Researcher: The target is a cupin domain-containing protein from Actinomycetota: MGYDVVRNEDLSWEERPAHEGQAPRHTASVTDAAKMEESRARMWRYPPHVRGRRHLDPEQEEVFVPIQGTLTMLLGEPPERVDVEPGGVVVVHIGTPMQARNETDEEITFFAFGAPPRHGNAQFLEDVETL

The starting minibinder is: SLYEEYKKMSKEELKALLEEYAKSKDPDLAQGAKNALEAIAKGEPPKGDPLAMTPAAEQALTLYEVYKKQ

Predicted starting complex, target first:
Amino acid sequence: MGYDVVRNEDLSWEERPAHEGQAPRHTASVTDAAKMEESRARMWRYPPHVRGRRHLDPEQEEVFVPIQGTLTMLLGEPPERVDVEPGGVVVVHIGTPMQARNETDEEITFFAFGAPPRHGNAQFLEDVETL
Amino acid sequence: SLYEEYKKMSKEELKALLEEYAKSKDPDLAQGAKNALEAIAKGEPPKGDPLAMTPAAEQALTLYEVYKKQ
Repeated sequence: MGYDVVRNEDLSWEERPAHEGQAPRHTASVTDAAKMEESRARMWRYPPHVRGRRHLDPEQEEVFVPIQGTLTMLLGEPPERVDVEPGGVVVVHIGTPMQARNETDEEITFFAFGAPPRHGNAQFLEDVETL
Repeated sequence: SLYEEYKKMSKEELKALLEEYAKSKDPDLAQGAKNALEAIAKGEPPKGDPLAMTPAAEQALTLYEVYKKQ
């Protein structure tokens, strides 16, 4: 019982090594900051034209909420591109191939949430061409 | 960079390096390499957690990706 409030200044940002030849992405654990137990969450900052790793999760449903800039998601097989501006939400159901990307000339920020918090069984998929 | 160094290696050398990483004292590097070797052996995507990748786990996955491209 109880609650936690995580403000922007409470986030501990760290670098993540880049996918093949790209600038590093930045991330902050909301899971750790809020001591989440039933789900997990992170904030992400993607420099211009960088991408995350394409994957699918057989157990975890994931939610993506753009905060600043347009989030591009490649979803499904074959991959379909969707561009989502702040105010929109992307829900990725279990077993759906997915990849987050910044296809813009500006840094983007987005919130990523997943439940249940169980992990380690995601499958890394081959990257695909920009659509 | 490690990616640039891996690109200079043959497919056989890359697999041998994965085998050496699997014996690493760094548990994240070792597990990442074992996942990659299992993926190679089974012809399946490597397992992992894209939200909790450490630099060592990323290193192993990067090596696997270069191996697949050769």

Modeller: All structures and binding effects discussed here are model predictions, not experimental findings.

Researcher: What does p.Pro46Ala/p.Glu58Arg do to the binder?

Modeller: It is predicted to impair binding severely, leaving no reliable pose. Binder Pro46 makes a backbone hydrogen bond with target Phe124, while helix residue Glu58 forms salt bridges with target Arg25 and Arg53. An arginine there would probably be repelled, though the loss of proline may also matter. The starting sequence remains the working design.

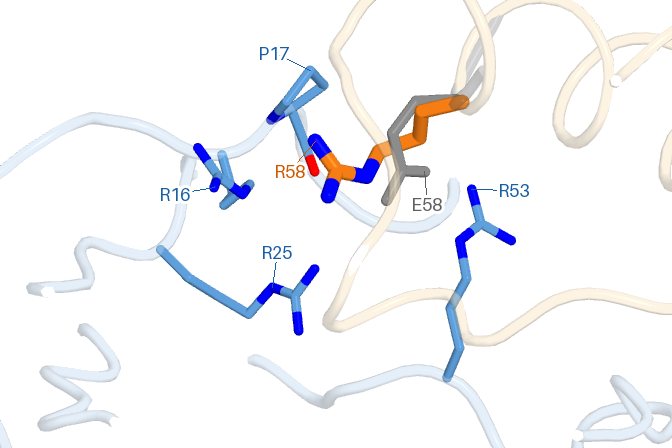
p.Glu58Arg overlaid on the earlier pose, with the old side chain gray, the new one orange, and target Arg16, Pro17, Arg25 and Arg53 blue. In every panel, a dashed line is a polar contact in that particular model; some don't hold up in repeat predictions, and the text doesn't count them.

Researcher: And p.Tyr3Asn/p.Pro50Lys?

Modeller: The modelled interface deteriorates, so the pair is dropped. Binder Tyr3 hydrogen-bonds to target Glu20, and Pro50 rests against target His55, Ala122 and Phe124. Asparagine may fall short, or lysine may bring unwelcome positive charge, but the variant's placement is too uncertain to tell.

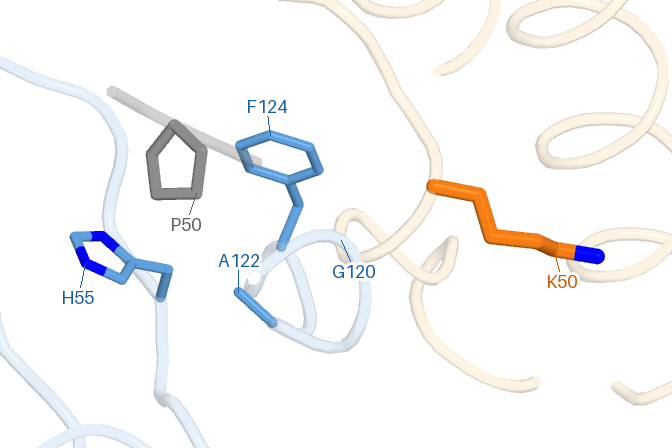
p.Pro50Lys overlaid on the earlier pose, beside target His55, Gly120, Ala122 and Phe124.

Researcher: How does p.Pro46Lys/p.Lys68Phe fare?

Modeller: It is predicted to diminish binding and is discarded, with no dependable pose. Binder Lys68 only grazes target Glu126, and phenylalanine removes that potential charge pairing. Replacing Pro46 may also loosen the loop whose backbone bonds to target Phe124.

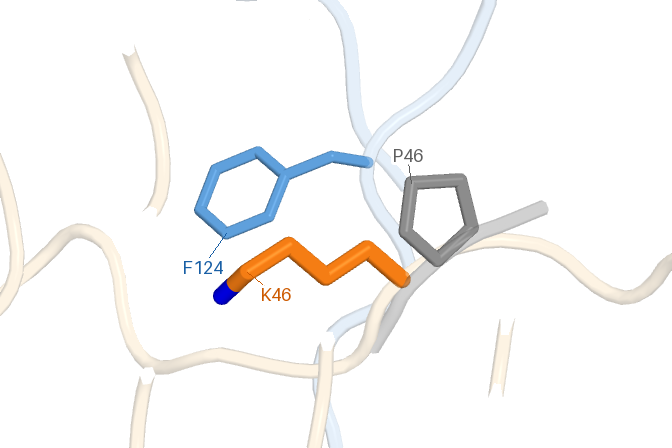
p.Pro46Lys beside target Phe124.

Researcher: What about p.Ala22Ser/p.Glu58Asp?

Modeller: This is predicted to improve binding and becomes the working design. Binder position 22 has no steady target contact either way. The shorter Asp58 keeps the contact with target Pro17 and the salt bridge to Arg53, but loses the bridge to Arg25. Binder Met53 and Lys69 also lose polar contacts. These changes don't explain the gain, and neither substitution can take sole credit.

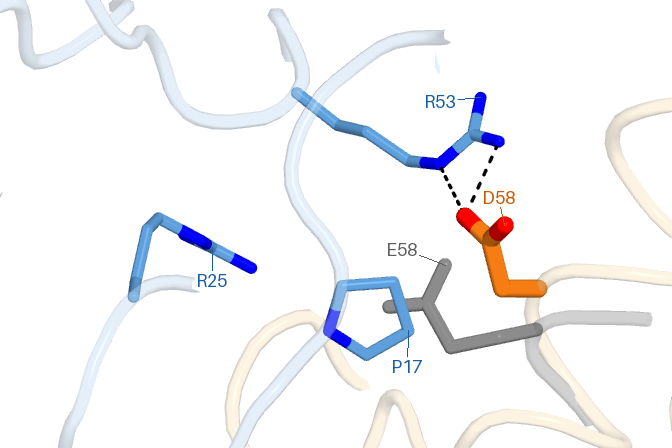
p.Glu58Asp with target Pro17, Arg25 and Arg53.

Researcher: What happens with p.Leu61Phe?

Modeller: The modelled interface deteriorates sharply, and no credible pose remains. Leu61, in the binder's fourth helix, nestles against target Arg53 and Phe124. Phenylalanine is also hydrophobic, but its broad, rigid ring probably doesn't fit.

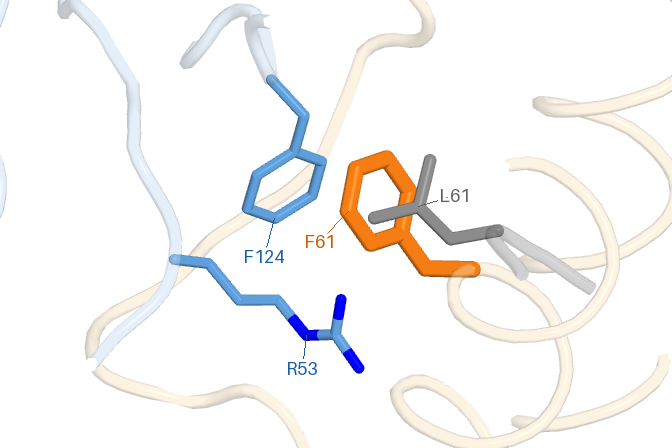
p.Leu61Phe with target Arg53 and Phe124.

Researcher: And p.Leu61Arg?

Modeller: That is predicted to diminish binding greatly, again without a reliable pose. It would put a long, positive side chain beside target Arg53. Both replacements suggest a need for something compact and nonpolar, so Leu61 stays.

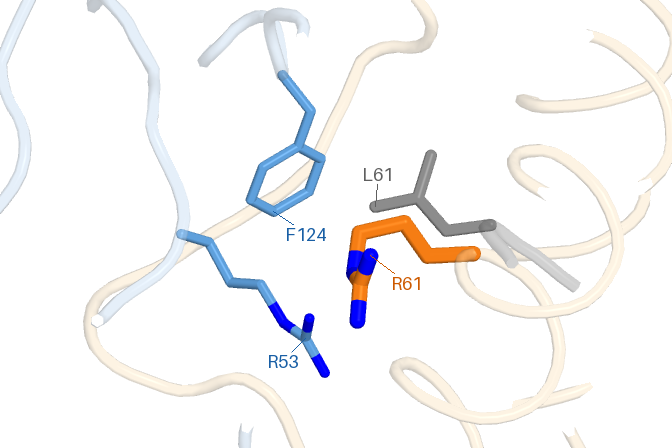
p.Leu61Arg with target Arg53 and Phe124.

Researcher: What does p.Pro46Leu/p.Asp58Glu give?

Modeller: Binding is predicted to be impaired, so neither is kept. Binder Leu46 preserves the backbone bond to target Phe124 and adds packing against it. Glu58 retains the contacts with target Pro17 and Arg53. However, hydrogen bonds vanish between binder Gly48 and target Gly120, and between binder Thr62 and target Arg53. A looser loop or a longer acid could be disturbing the fit.

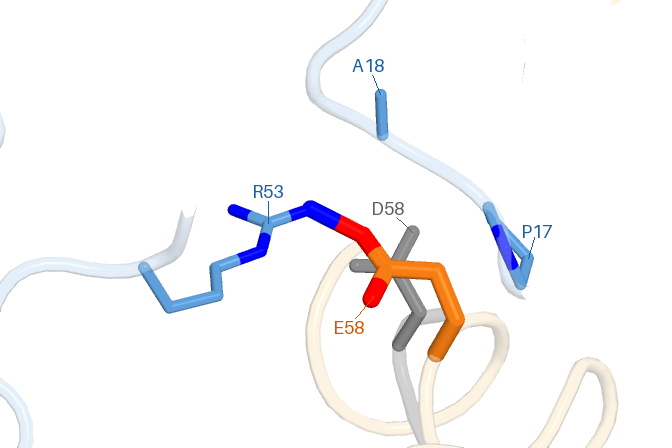
p.Asp58Glu with target Pro17, Ala18 and Arg53.

Researcher: How about p.Glu65Gln/p.Lys68Arg?

Modeller: Predicted binding is essentially unchanged, and the working design stands. At binder position 65, the salt bridge with target Arg53 becomes a hydrogen bond, while Arg68 forms a bridge with target Glu126. Elsewhere, binder Lys7 and Leu51 gain contacts and Pro55 loses one. The gains and losses may simply cancel.

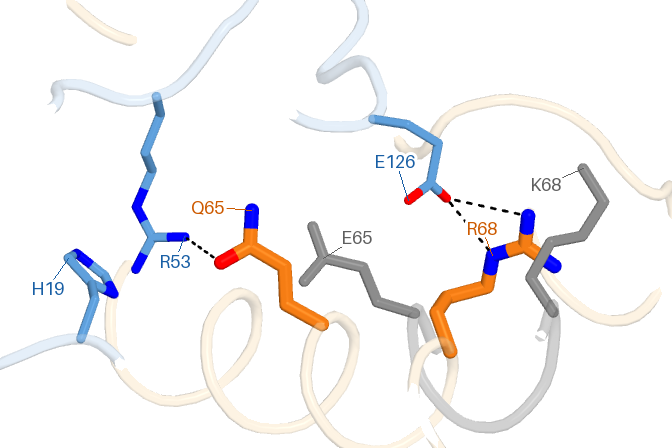
p.Glu65Gln/p.Lys68Arg with target His19, Arg53 and Glu126.

Researcher: What comes of p.Gly32Ala/p.Gly48Phe?

Modeller: The modelled interface deteriorates, and the pair is set aside. Binder position 32 makes no steady target contact. Gly48 forms backbone hydrogen bonds with target Gly120, Asn121 and Ala122; Phe48 keeps only the last, while lying against His55 and Ala122 through Phe124. The pose shifts, and binder Pro50 and Met53 lose target Phe124. The ring plausibly crowds a close backbone pairing.

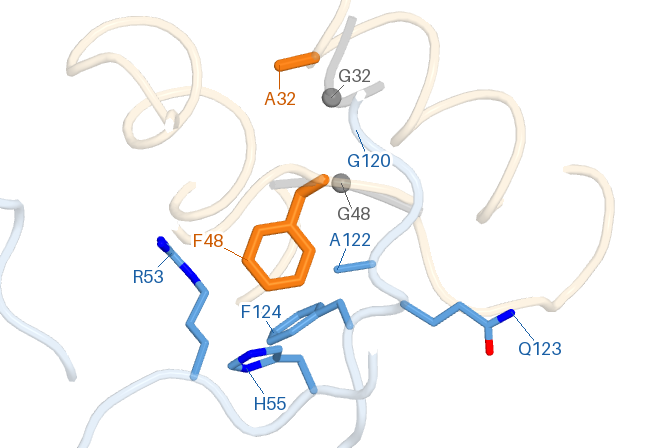
p.Gly32Ala/p.Gly48Phe with target Arg53, His55, Gly120, Ala122, Gln123 and Phe124.

Researcher: And p.Pro46Glu/p.Asp49Gln?

Modeller: These are predicted to impair binding heavily and are not retained. No trustworthy pose emerges. Binder Asp49 has a salt bridge with target Arg40 that neutral glutamine cannot make, and the proline opposite target Phe124 is gone too. Either could be responsible.

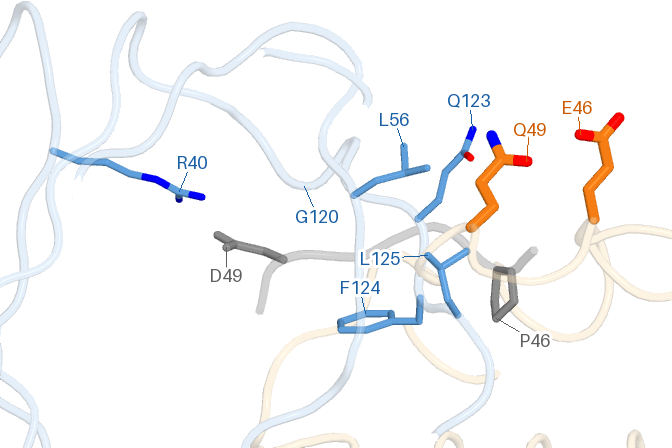
p.Pro46Glu/p.Asp49Gln overlaid on the earlier pose, with target Arg40, Leu56, Gly120, Gln123, Phe124 and Leu125.

Researcher: What is the effect of p.Pro50Glu/p.Gln70Lys?

Modeller: The pair is predicted to boost binding and enters the working design. Binder Glu50 still lies against target His55 and Phe124, though no longer Ala122, and position 70 stays free of steady contacts. The pose shifts: binder Leu51 reaches target Ala112 and Phe113, and binder Lys7 pairs with target Glu20. Binder Asp49 loses target Arg40, and binder Pro55 loses target Pro17. The new seating may be the benefit, but this round cannot separate the substitutions.

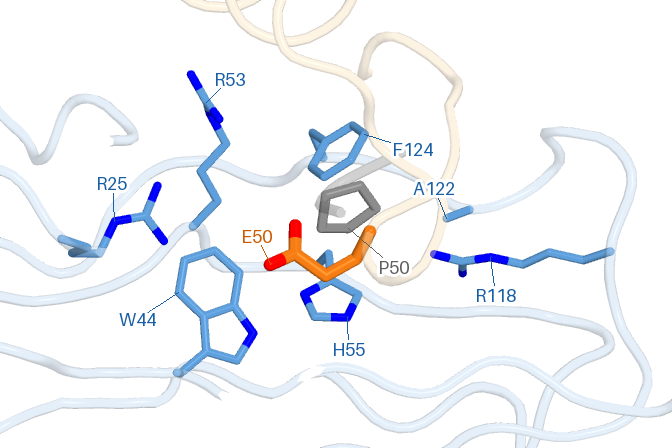
p.Pro50Glu with target Arg25, Trp44, Arg53, His55, Arg118, Ala122 and Phe124.

Researcher: What if p.Glu50Leu follows?

Modeller: That is predicted to diminish binding, so Glu50 stays. Leucine touches the same target residues, His55 and Phe124, while binder Glu65 loses its packing against target Arg53. This single substitution suggests that hydrophobic contact isn't enough here. Glutamate may suit the arginine-rich surroundings even without a salt bridge of its own.

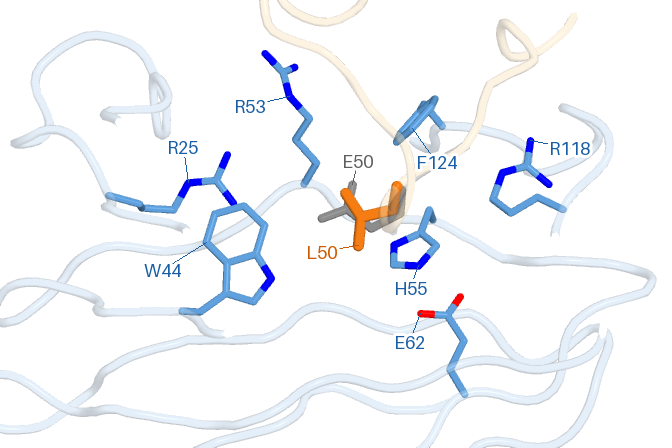
p.Glu50Leu with target Arg25, Trp44, Arg53, His55, Glu62, Arg118 and Phe124.

Researcher: How does p.Pro46Phe/p.Asp58Glu turn out?

Modeller: The modelled interface deteriorates markedly, and the working design is unchanged. Binder Phe46 keeps the backbone bond to target Phe124 and adds packing. Glu58 keeps the salt bridges that Asp58 now makes with target Arg16 and Arg53, and adds Arg25. Binder Pro45 trades target Leu125 for Gln123. The added contacts don't account for the decline; proline's rigidity or aspartate's shorter reach may matter more.

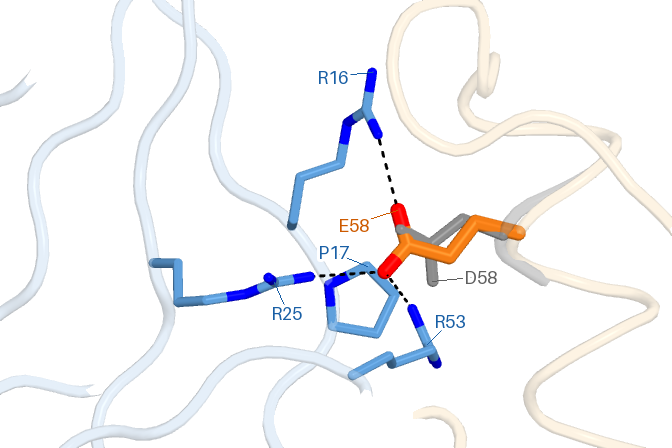
p.Asp58Glu with target Arg16, Pro17, Arg25 and Arg53.

Researcher: What about p.Thr54Trp/p.Glu65Lys?

Modeller: A large impairment of binding is predicted, with no convincing pose, so both are dropped. Binder loop residue Thr54 just brushes target Arg16, and tryptophan may be too bulky there. Lys65 replaces a salt-bridge partner of target Arg53 with a like charge, another plausible cause.

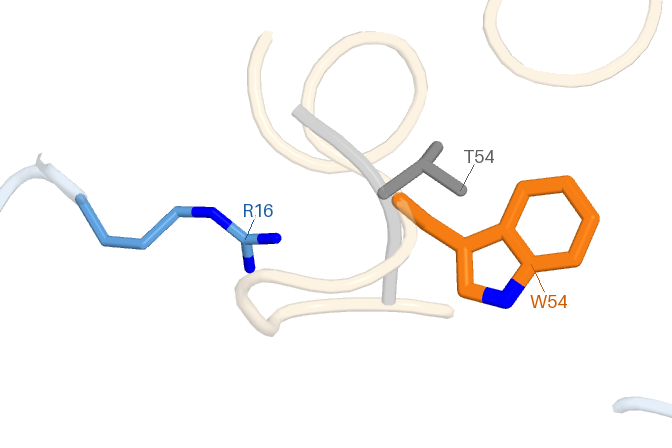
p.Thr54Trp overlaid on the earlier pose, beside target Arg16.

Researcher: And p.Met53Leu/p.Glu65Gln?

Modeller: This is predicted to diminish binding substantially and is not adopted. Binder Leu53 keeps methionine's backbone bond to target Arg16 and its contact with Phe124. Gln65 holds target Arg53 by a hydrogen bond, losing the salt bridge and packing. Gln65 was tolerated earlier, but alongside Arg68 and in a different background. Either the lost charge or leucine's branched shape could be costly here.

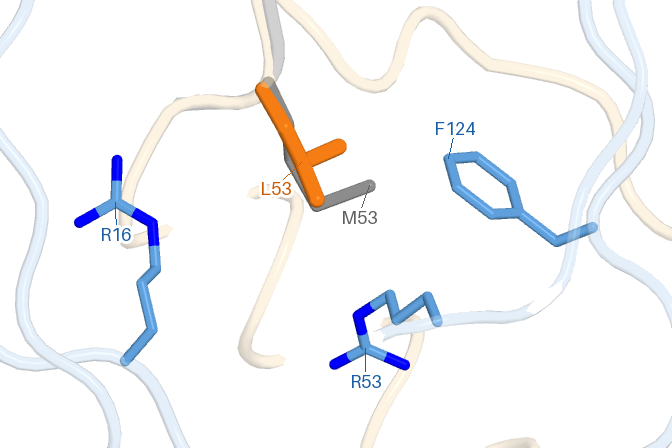
p.Met53Leu with target Arg16, Arg53 and Phe124.

Researcher: What does p.Ala30Ser do?

Modeller: The modelled interface improves, and Ser30 joins the working design. This position in the binder's third helix has no steady target contact before or after. Yet binder Asp49 gains a hydrogen bond to the backbone of target His119, and binder Ala52 settles against target Arg118. The effect is presumably indirect, perhaps through how the helix supports the binding loop.

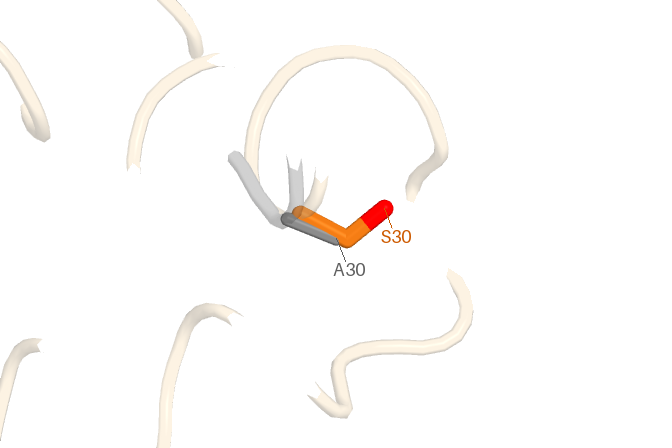
p.Ala30Ser, with no target residue near enough to be drawn.

Researcher: Which design comes out best overall?

Modeller: The one carrying p.Ala22Ser/p.Ala30Ser/p.Pro50Glu/p.Glu58Asp/p.Gln70Lys, which has a confidently modelled interface and is predicted to bind far better than the start.

Its sequence is: SLYEEYKKMSKEELKALLEEYSKSKDPDLSQGAKNALEAIAKGEPPKGDELAMTPAADQALTLYEVYKKK

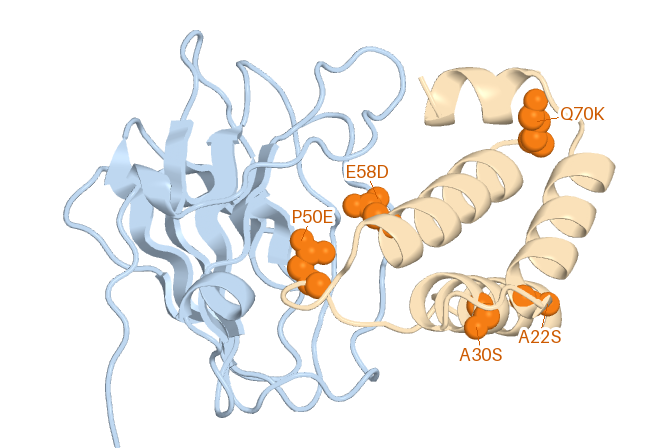
The whole final complex, with the target pale blue, the binder pale orange and side chains that differ from the start as orange spheres.

Researcher: So what does this target want from a binder?

Modeller: The predictions favor a loop that pairs its backbone with the target's 119–124 stretch, using binder Pro46, a small Gly48 and Asp49. Every variant lacking Pro46 fares worse, although each carries a second substitution. Nonpolar side chains complete the fit: binder Leu51 sits on the target strands around Arg42 and Phe113, while binder Met53 and Leu61 cover target Phe124.

They also favor acids facing the target's arginines. Binder Asp28 and Asp49 pair with target Arg118, Asp58 with Arg16 and Arg53, and Glu65 with Arg53. At binder position 50, glutamate is preferred to leucine. Binder Lys7, Lys68 and Lys69 meet target Glu20, Glu126 and Glu129, respectively, and serine at binder position 30 appears to help indirectly.

The predictions argue against positive charge near target Arg53, aromatic bulk at binder positions 48 and 61, and giving up Pro46 or Asp58 merely to add contacts.